User: The target is a DUF3293 domain-containing protein from Gammaproteobacteria, possibly just one domain of it: MRQPDIEIYLKEDFLDELSTWLEQQVGELELGPWSGNTRRGTLQGEAPIPLMLVRRAAGKWASIWFDSDCTPWATDLDCARAVASGIQREVRCSMGGWEEEQGETDADRWMKVTAEGEADFIWAQSP

The starting design is a 65-residue minibinder: MTDEEIIEEIKKFMRENPKKTAREQYFAAKRFLHELVAQNPGFKNFNFLLIQLEKEVREFMRENQ

Predicted structure:
Amino acid sequence: MRQPDIEIYLKEDFLDELSTWLEQQVGELELGPWSGNTRRGTLQGEAPIPLMLVRRAAGKWASIWFDSDCTPWATDLDCARAVASGIQREVRCSMGGWEEEQGETDADRWMKVTAEGEADFIWAQSP
Amino acid sequence: MTDEEIIEEIKKFMRENPKKTAREQYFAAKRFLHELVAQNPGFKNFNFLLIQLEKEVREFMRENQ
Repeated sequence: MRQPDIEIYLKEDFLDELSTWLEQQVGELELGPWSGNTRRGTLQGEAPIPLMLVRRAAGKWASIWFDSDCTPWATDLDCARAVASGIQREVRCSMGGWEEEQGETDADRWMKVTAEGEADFIWAQSP
Repeated sequence: MTDEEIIEEIKKFMRENPKKTAREQYFAAKRFLHELVAQNPGFKNFNFLLIQLEKEVREFMRENQ
């Protein structure tokens, strides 16, 4: 089921690589200035896609939030796979989906995705 | 705002703007979290906030069935 937004994590050192890839694969990217650790922008897909970057969202990891249900990706994991393959960097996302638990609580289960594969992990270690 | 204060604001948002499904509640609360973070640069750990938000949404929905 298509998500109403998309959110992924990438080490902040690689945000320029992501920006270049997004322009190559999706369309024109307009980014506003950093305001503290946040930055808003718009990616031109078939329709405008508002986005927000949060650097230092978790240590050296930045979050990238696409505030649209009209992105090229149906889920966070679809986006993470495309980006990881495209820029050859590790991308993380939540496990997604909102279904009843089957014996696990679990909001702290995350996926790490690379061009080589993917695995779930627990990302609630130290702040 | 501290991370704990942000979570309390999210809980207040959910009480004032309840949704019919957990999925709807999660994405509405998540949008609100991004608004708070953009306005309040004092947060410490954004991925903790997302993890805690998911837990709070699940608890909220169970309490309001």

Where does it sit?

Advisor: Its second and third helices lie across target strands bearing E7, Y9, W65 and W110, and reach the surrounding loops, including the N-terminus and the loop around W98. All structures and binding outcomes here are computed predictions, not laboratory measurements.

User: Do F to Y at position 27 and H to F at position 34 make the binder less effective?

Advisor: No, it is predicted to be about equally effective. In helix 2, Y27 trades contact with target Q3 for a hydrogen bond to the target's W98 backbone. F34 touches target E7 without histidine's hydrogen bond and adds target V54. The starting design remains the current lead, on which each round builds until something beats it.

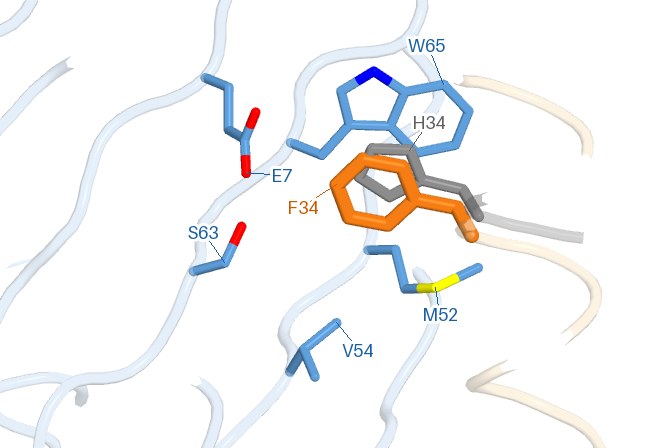
H to F at position 34, with the old side chain gray, the new one orange, and target residues including E7, V54 and W65 blue. Here and below, any dashes link polar atoms that lie close in one sampled model; the text counts only contacts that most of the models share.

User: Tighter or looser binding after H to F at position 34 with R to K at position 58?

Advisor: Looser, in the prediction, so both are dropped. F34 again loses the hydrogen bond to target E7. In helix 3, K58 stays against target W98 and adds a salt bridge to target E104. Neither change is tested alone, so the blame is uncertain.

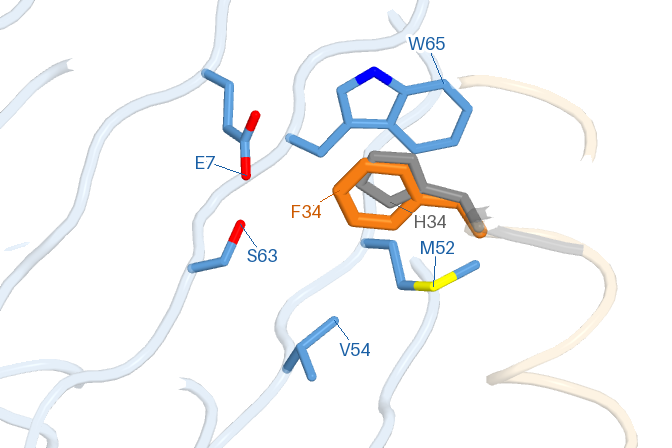
H to F at position 34, beside target E7, M52 and W65.

User: Do K to R at position 30 and F to W at position 48 favour binding or disfavour it?

Advisor: They favour it, as modelled. In helix 2, R30 keeps lysine's salt bridge to target D5, hydrogen-bonds to that residue's backbone, and pairs with target D76 instead of E7. In helix 3, W48 reaches target Q125, where phenylalanine has no consistent partner. Either could be responsible, and both enter the current lead.

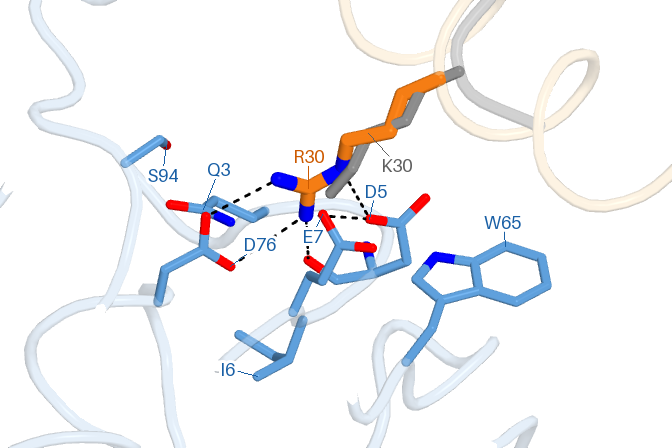
K to R at position 30, near target D5, E7 and D76.

User: Does R to Q at position 58 make binding less effective?

Advisor: Yes, predicted binding weakens, so arginine stays. Glutamine still touches target W98, but exchanges contact with target E104 for a hydrogen bond to the target's T105 backbone.

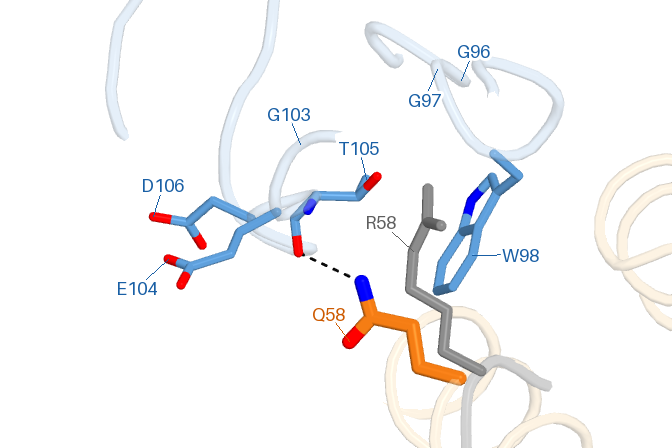
R to Q at position 58, near target W98, E104 and T105.

User: Tighter or looser after A to E at position 22?

Advisor: Looser, as computed, so alanine stays. This helix 2 alanine rests against target W98, which glutamate only grazes, and binder R23 loses its salt bridge to target E99. A carboxylate probably suits this spot beside an aromatic ring poorly.

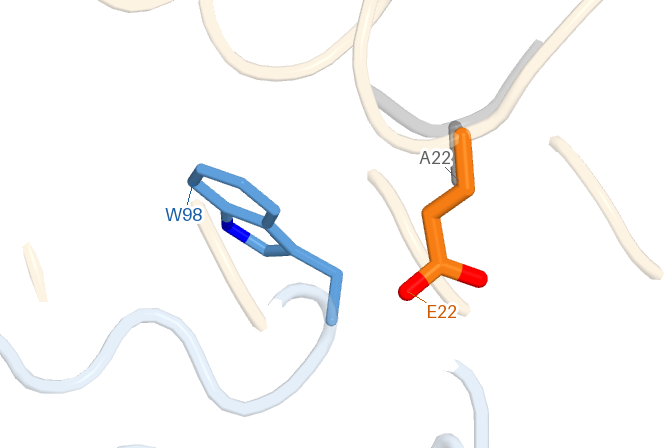
A to E at position 22, beside target W98.

User: Does E to F at position 54 favour binding or disfavour it?

Advisor: It disfavours predicted binding and is dropped. On helix 3, phenylalanine keeps glutamate's contacts with target W98 and A107 and adds D106, but binder R58 leaves the target's W98. The bulky ring may crowd its neighbour.

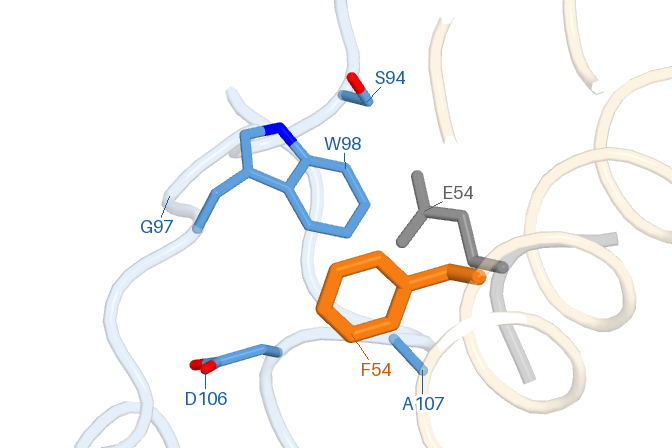
E to F at position 54, near target W98, D106 and A107.

User: Do Y to R at position 26 and I to T at position 51 render the binder less effective?

Advisor: Yes, by prediction, and neither is kept. In helix 2, R26 stays against target W98 and hydrogen-bonds to the target's G97 backbone. In helix 3, T51 hydrogen-bonds to target W110 instead of packing against it, and loses target Q125. Reduced nonpolar surface at either position could be the cost.

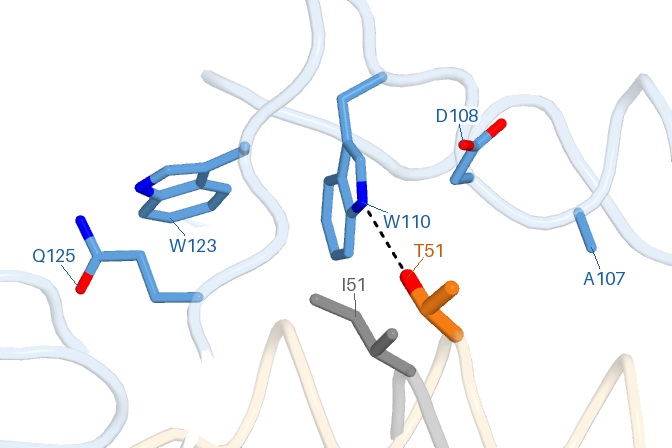
I to T at position 51, near target D108, W110 and Q125.

User: Tighter or looser after F to V at position 43 and K to I at position 55?

Advisor: Neither, really, in the model, so the current lead stands. In the binder's loop, the shorter V43 loses hold of target T38 and V54. In helix 3, I55 touches target A107 just as lysine does.

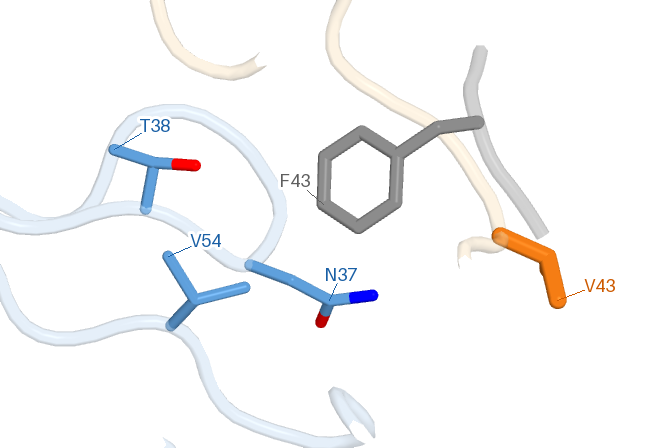
F to V at position 43, near target T38 and V54.

User: Does I to K at position 51 favour binding or disfavour it?

Advisor: It favours predicted binding and joins the current lead. Like isoleucine, lysine lies against target A107 and W110. It loses target Q125 but forms a salt bridge with target D108 and a hydrogen bond to the target's W123 backbone. Its long stem probably preserves packing while its charged tip finds polar partners.

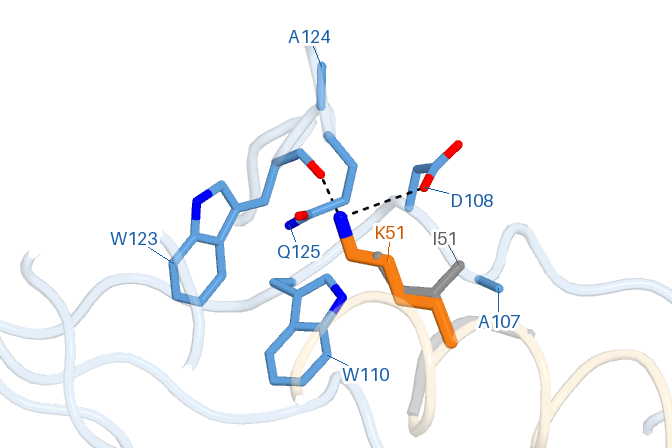
I to K at position 51, among target D108, W110 and W123.

User: Does A to I at position 38 make the binder less effective?

Advisor: No, it is modelled as equally effective, and alanine stays. On helix 2, isoleucine settles against target R40 and M52, which alanine only brushes, without evident benefit.

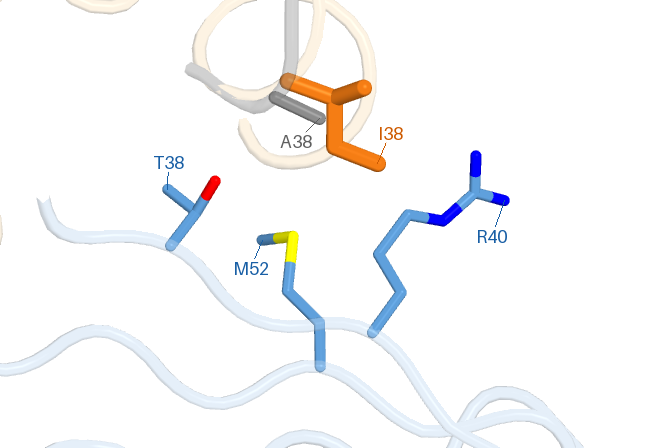
A to I at position 38, near target T38, R40 and M52.

User: Tighter or looser after A to V at position 22?

Advisor: Neither is predicted, so alanine remains. Valine also rests on target W98, while binder F27 gains contact with that ring and binder E54 and V57 lose it. Position 22 seems to accept small nonpolar residues more readily than glutamate.

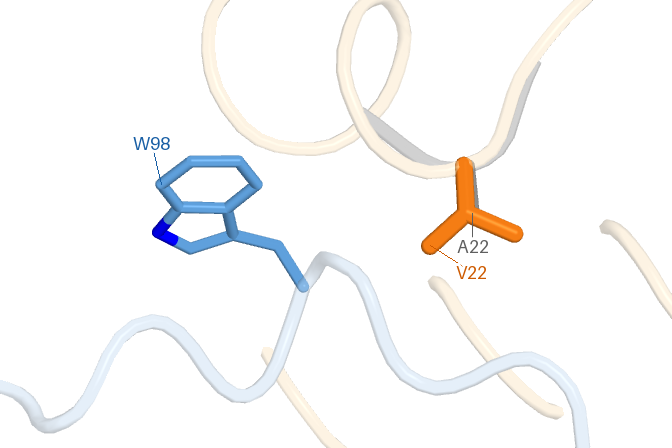
A to V at position 22, beside target W98.

User: Does F to L at position 27 favour binding or disfavour it?

Advisor: It strongly disfavours predicted binding and is dropped. Leucine still touches target Q3 and P4, but binder R23 and R30 lose hydrogen bonds to the target's N-terminal backbone. The aromatic ring may help position that segment.

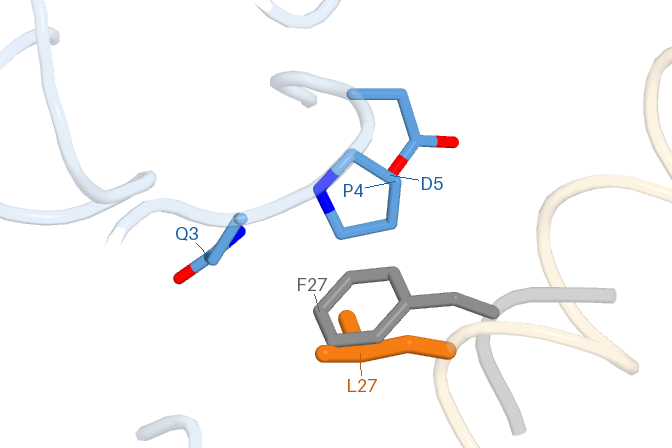
F to L at position 27, beside target Q3, P4 and D5.

User: Does F to T at position 27 render the binder less effective?

Advisor: Yes, far less effective, as computed, so phenylalanine stays. Threonine keeps target P4 but loses Q3. Backbone hydrogen bonds to target M1 and D5 disappear, as does binder R30's salt bridge to target D76, again suggesting that the ring supports neighbouring contacts.

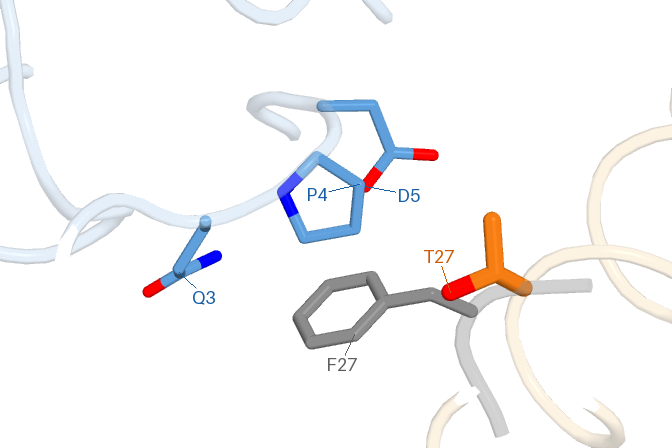
F to T at position 27, beside target Q3, P4 and D5.

User: Tighter or looser after F to Y at position 27 and F to D at position 46?

Advisor: Looser, by prediction, and both are dropped. Y27 retains target Q3 and P4. In helix 3, D46 keeps the backbone hydrogen bond to target A57 but loses target V54 and S63, and binder F43 also disengages. Charge on a largely nonpolar patch is a plausible cause, though this round does not isolate it.

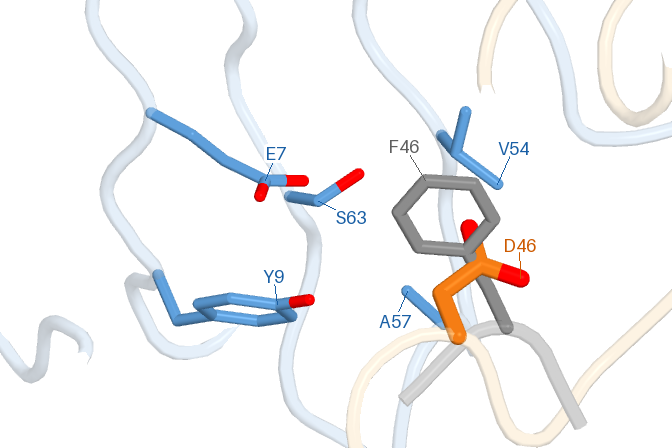
F to D at position 46, near target V54, A57 and S63.

User: Does Y to M at position 26 favour binding or disfavour it?

Advisor: It greatly disfavours modelled binding, so tyrosine stays. Both residues touch target W98, and the scattered shifts elsewhere do not clearly explain so large a drop. A flat ring may fit there better than a flexible chain.

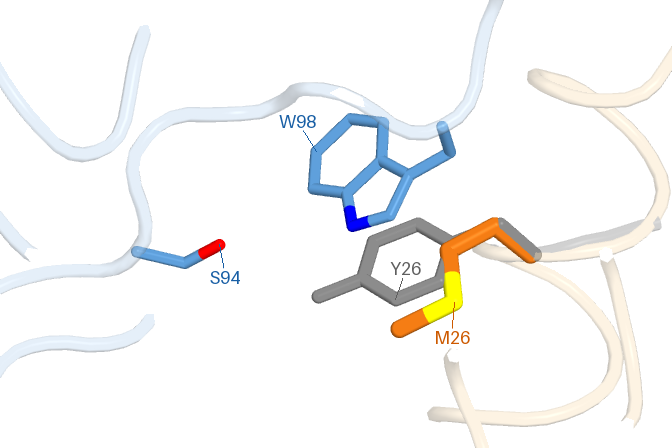
Y to M at position 26, beside target S94 and W98.

User: Does N to L at position 47 make the binder less effective?

Advisor: No, it is predicted to be more effective, and leucine enters the current lead. This helix 3 residue keeps its backbone hydrogen bond to target A57 and its contact with target A58. It gives up asparagine's hydrogen bond and packing with target Y9 to nestle against target W110 and W123, whose rings probably prefer a nonpolar neighbour.

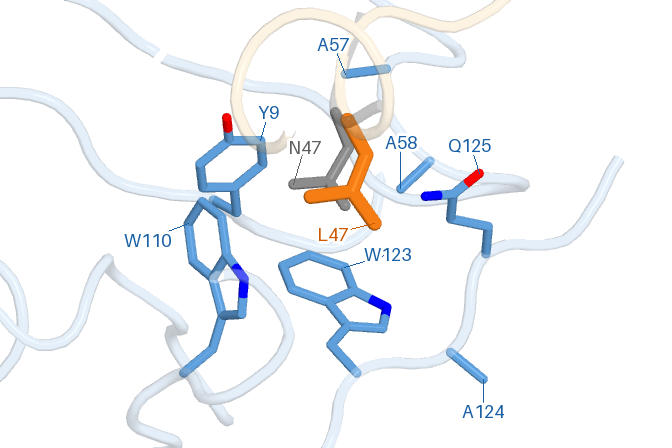
N to L at position 47, among target Y9, A57, W110 and W123.

User: Tighter or looser after R to E at position 58?

Advisor: Neither, really, as modelled, so arginine stays. Glutamate keeps contact with target W98 and the hydrogen bond to target T105, and also bonds to that threonine's backbone. Positive charge therefore seems dispensable here, leaving glutamine's setback in an earlier lead unexplained.

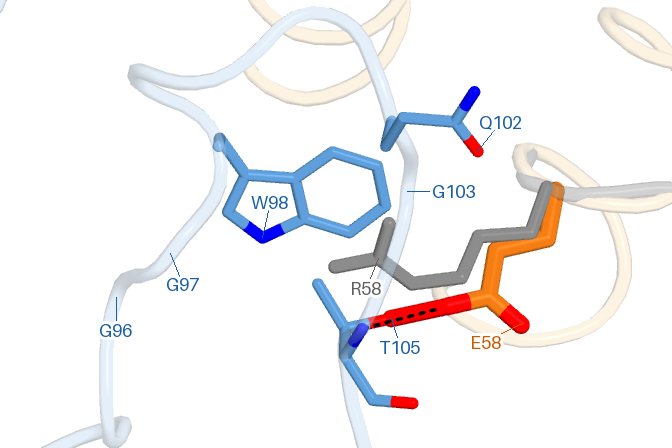
R to E at position 58, near target W98 and T105.

User: Which design is best overall?

Advisor: The one carrying K to R at position 30, N to L at position 47, F to W at position 48 and I to K at position 51: MTDEEIIEEIKKFMRENPKKTAREQYFAARRFLHELVAQNPGFKNFLWLLKQLEKEVREFMRENQ

It is predicted to bind far better than the start, with a confidently modelled interface.

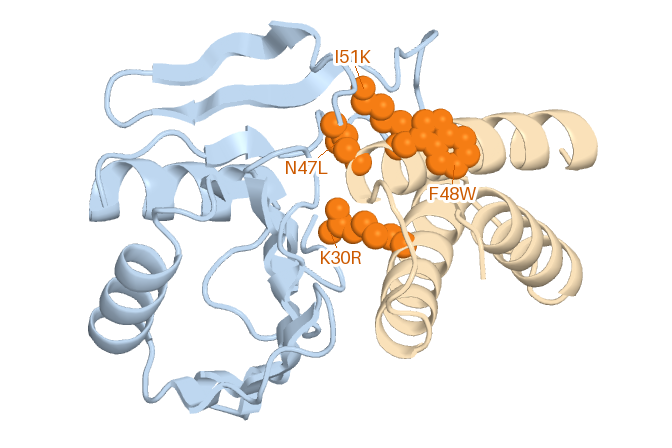
The whole final complex, with the target pale blue, the binder pale orange, and side chains that differ from the start as orange spheres.

User: What does this target want from a binder?

Advisor: The predictions favour aromatic rings at binder positions 26 and 27, against target W98 and the target's Q3 and P4 respectively. They also favour nonpolar side chains on helix 3, with F46 against target Y9 and V54, and L47 against target W110 and W123.

Long, positive side chains appear to suit the acidic spots: binder K51 meets target D108, and binder R30 meets target D5 and D76. The benefit of R30 cannot be separated from that of binder W48, which has no consistent contact in the final complex.

Position 22 does best small and nonpolar, while position 38 tolerates extra bulk. The predictions argue against glutamate at 22, phenylalanine at 54, glutamine at 58 and probably aspartate at 46, and most strongly against giving up the ring at 26 or 27.